The nanobody covered a surface of the target, a DUF3168 domain-containing protein from Actinomycetes, where strands bearing acidic side chains met the C-terminus, neighbouring loops and the end of a helix.

Target sequence: MSTQIQDAVAALKAALEAVGQLDGRVYENPAATVTGVGAVIAPPTVEWGSYGHDAGPTEAAFVVHLVVPFDEYATTRLYELVEPMREAIEGDPLFSVTSASPGLLQQGGTQLPTYALTVDVGL

Starting nanobody sequence: QLQLVESGGGLVQAGGSLRLSCTASGRAKEMGWFRQGPGKEREFVALIKESSGYTYYADSVKGRFTISRDNAKNTLYLQMNSLKSEDTAVYYCAASLSPALLRGRADYWGKGTRVTVSS

A model of the two together, with the target as the first chain:
Amino acid sequence: MSTQIQDAVAALKAALEAVGQLDGRVYENPAATVTGVGAVIAPPTVEWGSYGHDAGPTEAAFVVHLVVPFDEYATTRLYELVEPMREAIEGDPLFSVTSASPGLLQQGGTQLPTYALTVDVGL
Amino acid sequence: QLQLVESGGGLVQAGGSLRLSCTASGRAKEMGWFRQGPGKEREFVALIKESSGYTYYADSVKGRFTISRDNAKNTLYLQMNSLKSEDTAVYYCAASLSPALLRGRADYWGKGTRVTVSS
Repeated sequence: MSTQIQDAVAALKAALEAVGQLDGRVYENPAATVTGVGAVIAPPTVEWGSYGHDAGPTEAAFVVHLVVPFDEYATTRLYELVEPMREAIEGDPLFSVTSASPGLLQQGGTQLPTYALTVDVGL
Repeated sequence: QLQLVESGGGLVQAGGSLRLSCTASGRAKEMGWFRQGPGKEREFVALIKESSGYTYYADSVKGRFTISRDNAKNTLYLQMNSLKSEDTAVYYCAASLSPALLRGRADYWGKGTRVTVSS
């Protein structure tokens, strides 16, 4: 049930798994431990627009965290990978990457450097 | 409220070219073209994304049609080259406030402009 959001997550995950530098480290669970360079797909903001109330939601906005190790190369990796990530995601024309914002992602007792990519999709 | 006004349709011989225009009164997340041939359902032709300029085409028109936008004139174009009889249809401009055009969902539709390709 609620297959529109689940289908969008699956498509987004598949697109990210094609980014070789992530080496398959793509997680849907924010509590997952990321070792190395990876991506975490946060649950989306969901909207019901003009055509959607009887047919389900019309739009979702995901945040995808590009996550890198906290070391002297962190900024370089983030700058190098944000565009390949955008290209991979937008390879599915249903997705649009609207921004990337720097941040820190808390994982257990550590904080990891990130770019948070905002990803819109029509449902 | 967004208004879409198409123009540029007409009669053209197979192998010929035609450019459609769509003047928009406002902005949308996606704009694009659909068409409806005789006895057929409306089908997707091409889209352009407002934020990135990214374009996407139906397989049947890829390589022959080019979608573009002139931001100064707020006008969407569809350049149609190497036209075939199968391209005969009413062409509709469409605009969506969500990224849903590939799902056939648009918030605004034009009235359409007819393209007839003769041999």

All structures and binding effects described here came from computation, and none was measured. Residues are numbered sequentially along each chain, not by an antibody scheme.

At the start, the binder's CDR3 loop lay across target Tyr51, Glu59, Leu94 and the C-terminal stretch from Asp120 to Leu123. CDR1 reached the acidic strand residues, while CDR2 and its flank sat beside target Pro93.

## Design 1: R105Y

R105Y, in CDR3, was predicted to weaken binding greatly. Arg105 had rested against target Tyr51 and hydrogen-bonded to the backbone of Leu123. The variant could not be placed reliably, perhaps because a rigid ring could not reproduce arginine's reach to that backbone. The starting nanobody remained the parent sequence.

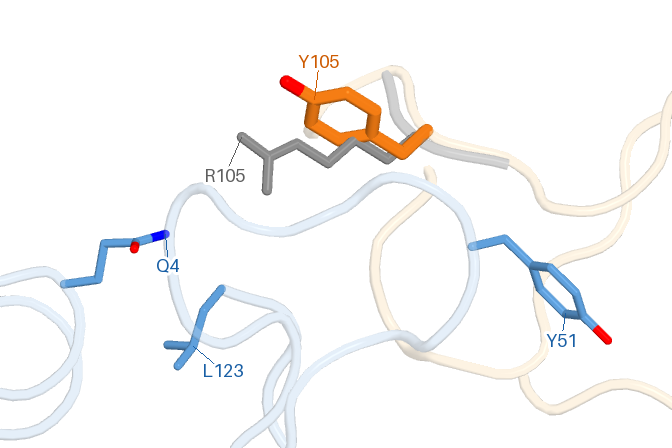
R105Y is shown with the old side chain in gray, the new one in orange, and target Gln4, Tyr51 and Leu123 in blue. In every panel, a dashed line is a polar contact in that particular model; the text counts only contacts that most of the models share.

## Design 2: S98G

Predicted affinity fell with S98G, and the substitution was dropped. In CDR3, Ser98 had hydrogen-bonded to target Tyr51 and touched Glu59. Glycine gave no dependable binding mode; it lacks the hydroxyl and may also have loosened the loop.

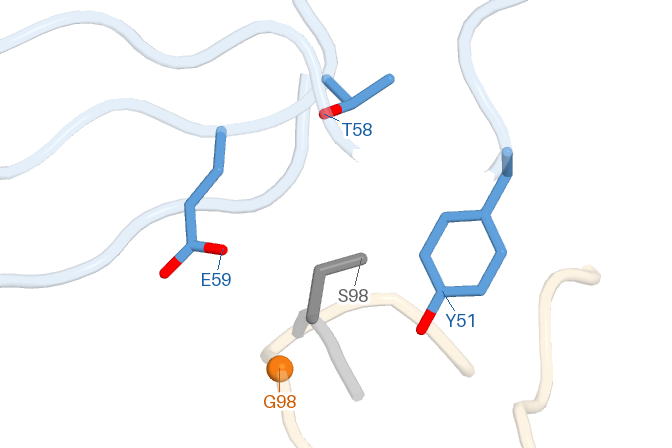
S98G is shown beside target Tyr51, Thr58 and Glu59.

## Design 3: A100W

A100W underperformed the parent sequence in silico by a wide margin. Ala100, in CDR3, had only grazed target Tyr51 and Gly122. No convincing complex emerged with tryptophan, suggesting that there was too little room for an indole.

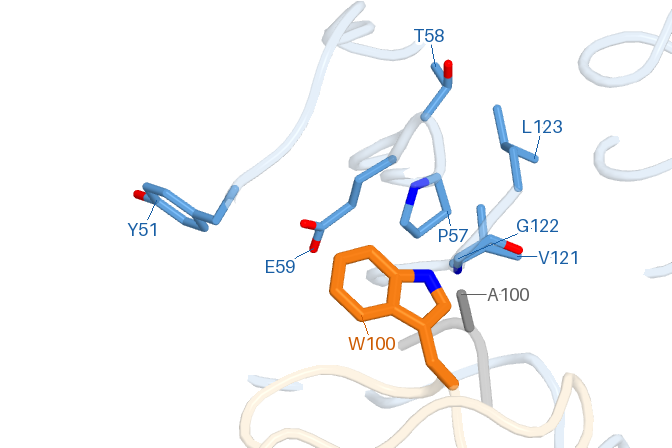
A100W is shown among target Tyr51, Glu59, Gly122 and Leu123.

## Design 4: R103A

With R103A, predicted affinity fell sharply. This CDR3 arginine had lain against target Leu94, Gly122 and Leu123 and hydrogen-bonded to the Gly122 backbone. Alanine offers neither the long aliphatic stem nor the donor group, which probably explains why its placement was uncertain.

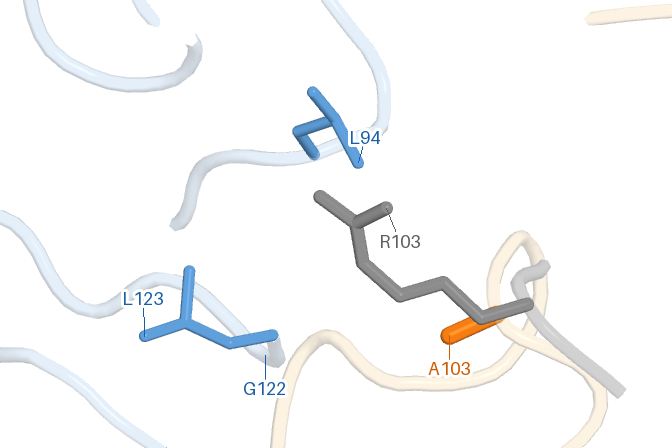
R103A is shown with target Leu94, Gly122 and Leu123.

## Design 5: K29L

The CDR1 substitution K29L was predicted to weaken binding. Lys29 had formed salt bridges with target Glu59 and Asp120. The leucine variant had no reliable pose, consistent with losing a positive charge opposite two carboxylates. The parent sequence was still unchanged.

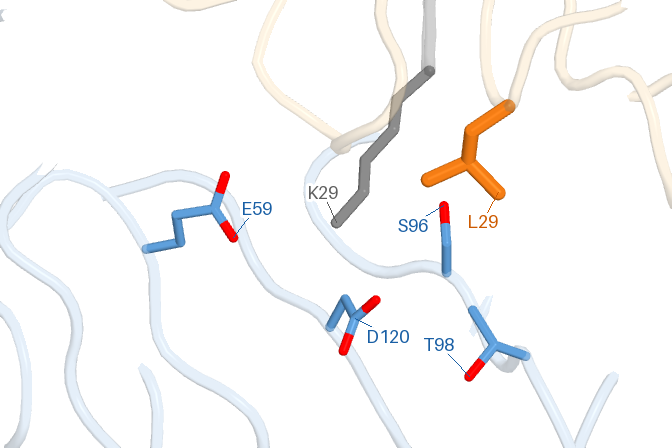
K29L is shown near target Glu59, Ser96 and Asp120.

## Design 6: P99D

Predicted affinity rose with P99D, which entered the parent sequence. Pro99, in CDR3, had contacted target Glu59, Asp120, Val121 and Gly122, with a backbone-to-backbone hydrogen bond to Gly122. Asp99 stayed against Glu59 and Val121, hydrogen-bonded to target Ser96, and used its own backbone to bond to Glu59. Elsewhere, binder Lys49 lost its bond to the target Phe95 backbone.

Unlike proline, aspartate has a backbone NH to donate. The new hydrogen bonds apparently outweighed the cost of placing a negative charge near Glu59 and Asp120.

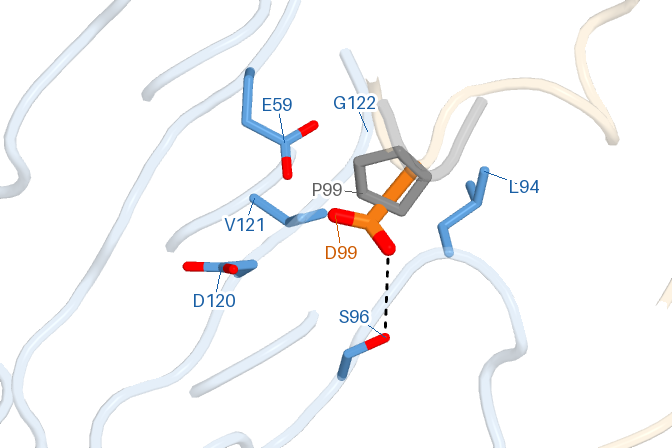
P99D is shown with target Glu59, Ser96, Asp120, Val121 and Gly122.

## Design 7: R105Y

Repeated on the Asp99 background, R105Y again underperformed badly in silico. Arg105 had kept its contacts with target Tyr51 and the Leu123 backbone, and tyrosine once more left the complex poorly defined. The change at position 99 did not seem to have relaxed the preference for arginine.

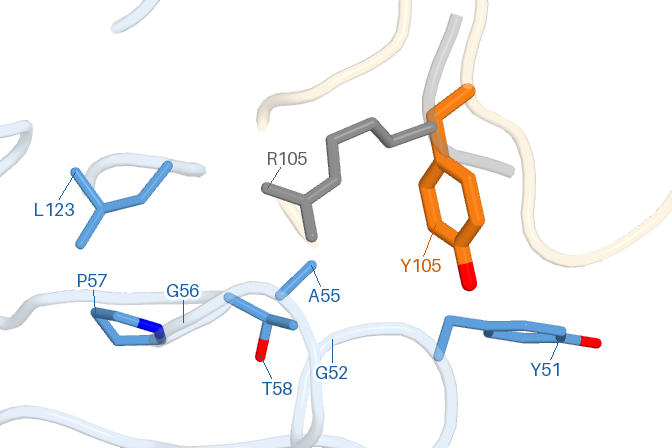
R105Y is shown near target Tyr51, Pro57 and Leu123.

## Design 8: R105G

R105G was predicted to weaken binding severely. It removed the side chain that had reached target Tyr51 and Leu123, and no trustworthy pose remained. Since both tyrosine and glycine fared poorly, loss of arginine's own contacts was a likelier cause than crowding alone.

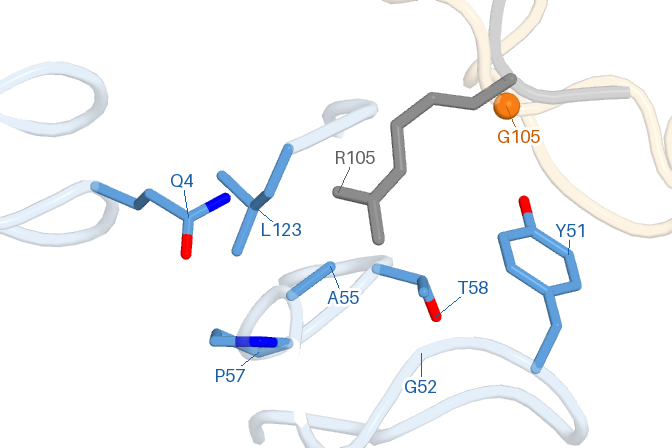
R105G is laid onto the earlier design's pose, beside target Tyr51, Pro57 and Leu123.

## Design 9: R103S

Predicted affinity fell steeply with R103S. In the parent sequence, Arg103 lay against target Leu94 and Leu123 and bonded to the backbones of Gly122 and Leu123. The serine variant could not be positioned with confidence. Though polar, serine was presumably too short, as alanine had been.

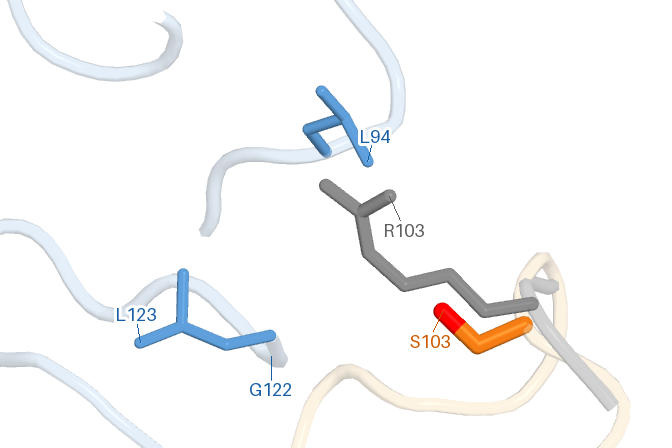
R103S is shown beside target Leu94, Gly122 and Leu123.

## Design 10: Y56F

Y56F, on the flank of CDR2, left predicted affinity essentially unchanged and was not kept. Both rings rested on target Pro93, so the hydroxyl appeared to add little in this background.

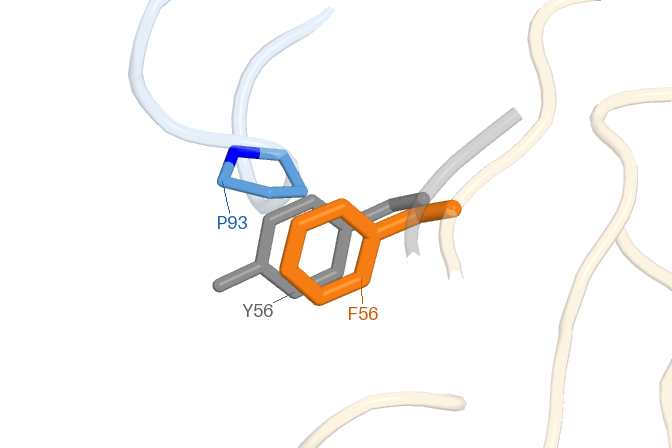
Y56F is shown next to target Pro93.

## Design 11: L102Y

L102Y outperformed the parent sequence in silico and was carried forward. Like leucine, the new CDR3 tyrosine sat against target Pro93 and Leu94, and its broader ring may have covered this nonpolar patch more fully.

Shifts elsewhere could also have contributed. Binder Lys49 regained its bond to the target Phe95 backbone, and binder Tyr56 now touched target Glu90 and bonded to its backbone. Binder Tyr54 and Asp107 lost their packing against target Pro93 and Tyr51, respectively.

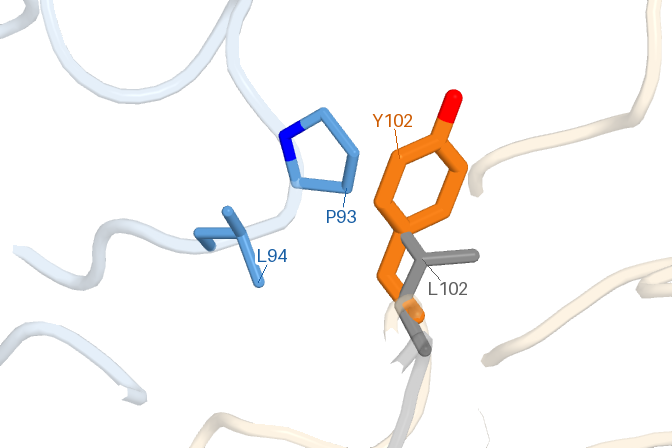
L102Y is shown with target Pro93 and Leu94.

## Design 12: Y54R

Y54R was predicted to strengthen binding and joined the parent sequence. In CDR2, Tyr54 had by now only brushed Glu90 on the target helix, whereas Arg54 lay against it and formed a salt bridge. That pairing probably outweighed repulsion from nearby target Arg86. Binder Asp107 also gained a hydrogen bond to target Ser50 and contact with Tyr51, while binder Lys49 again lost its bond to target Phe95.

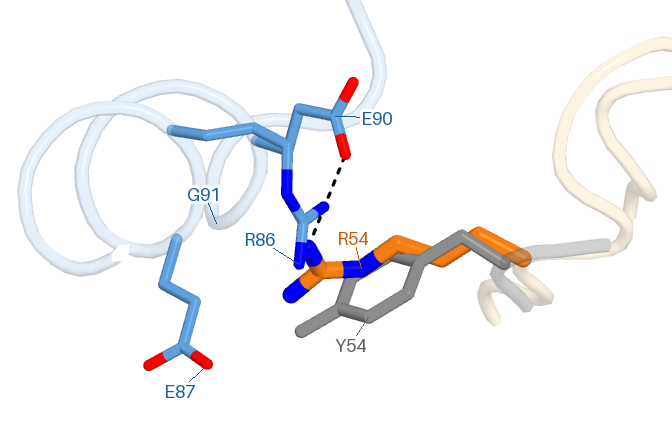
Y54R is shown near target Arg86, Glu87, Glu90 and Gly91.

## Design 13: S98E

Predicted affinity held about level with S98E, so serine stayed. Glu98 preserved the hydrogen bond to target Tyr51, added one to Thr58, and contacted Thr58 and Glu59. Binder Arg103 picked up packing against target Gly122 as binder Ala100 lost it. Repulsion from Glu59, and loss of the bond between binder Asp107 and target Ser50, may have cancelled the gains.

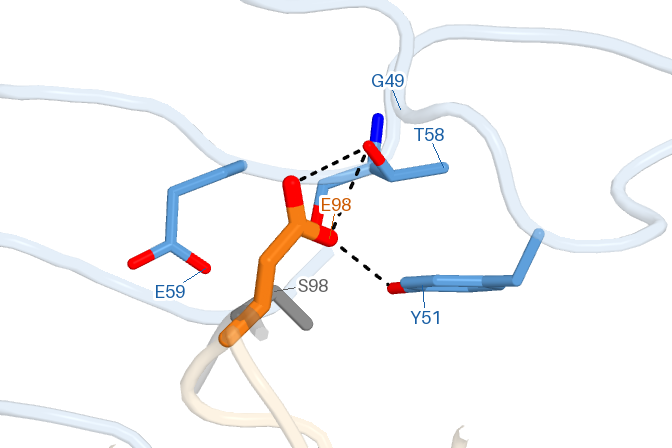
S98E is shown with target Tyr51, Thr58 and Glu59.

## Design 14: Y56K

Y56K brought a large fall in predicted affinity. Tyr56 had covered target Pro93 and hydrogen-bonded to the Glu90 backbone, but lysine yielded no credible binding mode. A flexible, charged chain was probably a poor replacement for a flat ring against proline, even with acidic residues nearby.

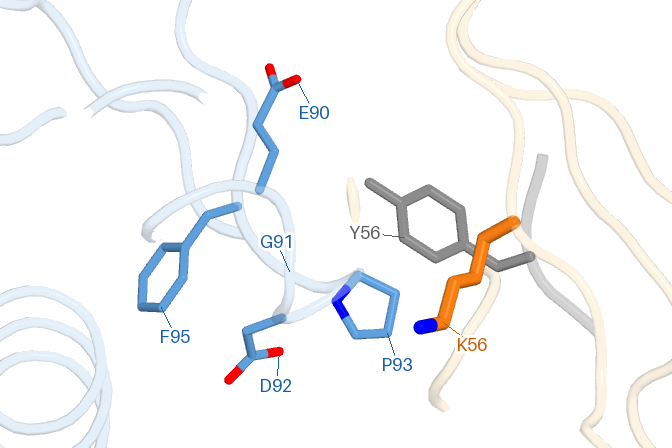
Y56K is shown beside target Glu90, Asp92 and Pro93.

## Design 15: Y56L

Y56L strongly underperformed in silico and was discarded. Leucine still touched target Pro93 but could not bond to the Glu90 backbone. Binder Arg54 took up a bond to that backbone and binder Ser98 gained packing, but binder Arg103 lost its bonds to the target Gly122 and Leu123 backbones. The earlier tolerance of phenylalanine suggested that the aromatic ring mattered more than hydrophobicity alone.

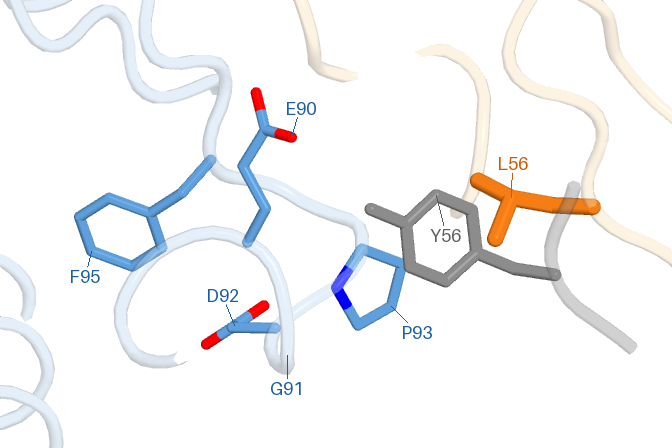
Y56L is shown near target Glu90, Pro93 and Phe95.

## The resulting nanobody

The best design was Y54R+P99D+L102Y, reached in design 12, which far outperformed the starting nanobody in silico and had a confidently modelled interface.

Final sequence: QLQLVESGGGLVQAGGSLRLSCTASGRAKEMGWFRQGPGKEREFVALIKESSGRTYYADSVKGRFTISRDNAKNTLYLQMNSLKSEDTAVYYCAASLSDALYRGRADYWGKGTRVTVSS

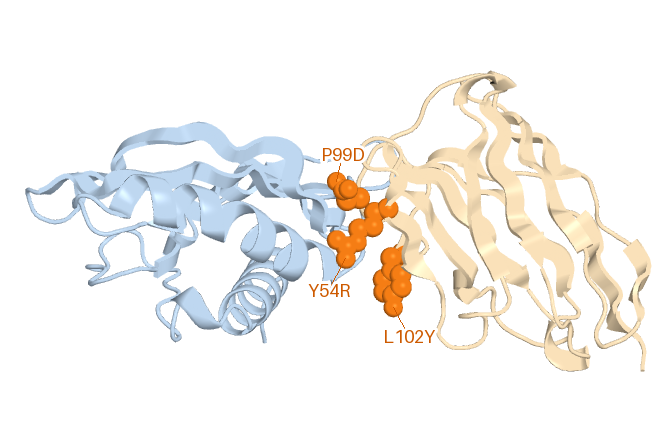
The whole final complex is shown with the target in pale blue, the binder in pale orange and the Y54R+P99D+L102Y side chains as orange spheres.

## What the predictions favored

The predictions favored long, positively charged side chains at several binder positions. Arg103 and Arg105 lay along the target's C-terminus and bonded to its backbone, Lys29 paired with target Glu59 and Asp120, and Arg54 paired with target Glu90. Around target Pro93 and Leu94, aromatic rings were preferred at binder positions 56 and 102. Phenylalanine sufficed at 56, although it was tested only before the tyrosine's hydrogen bond appeared.

Near target Glu59, hydrogen bonding seemed to matter alongside charge. Binder Asp99 was favored over proline despite its acidic neighbours, and position 98 accepted serine or glutamate, both of which bonded to target Tyr51.

The changes to avoid, by these predictions, were shortening Arg103, replacing Arg105, removing the charge at 29, placing glycine at 98 or tryptophan at 100, and giving up the ring at 56.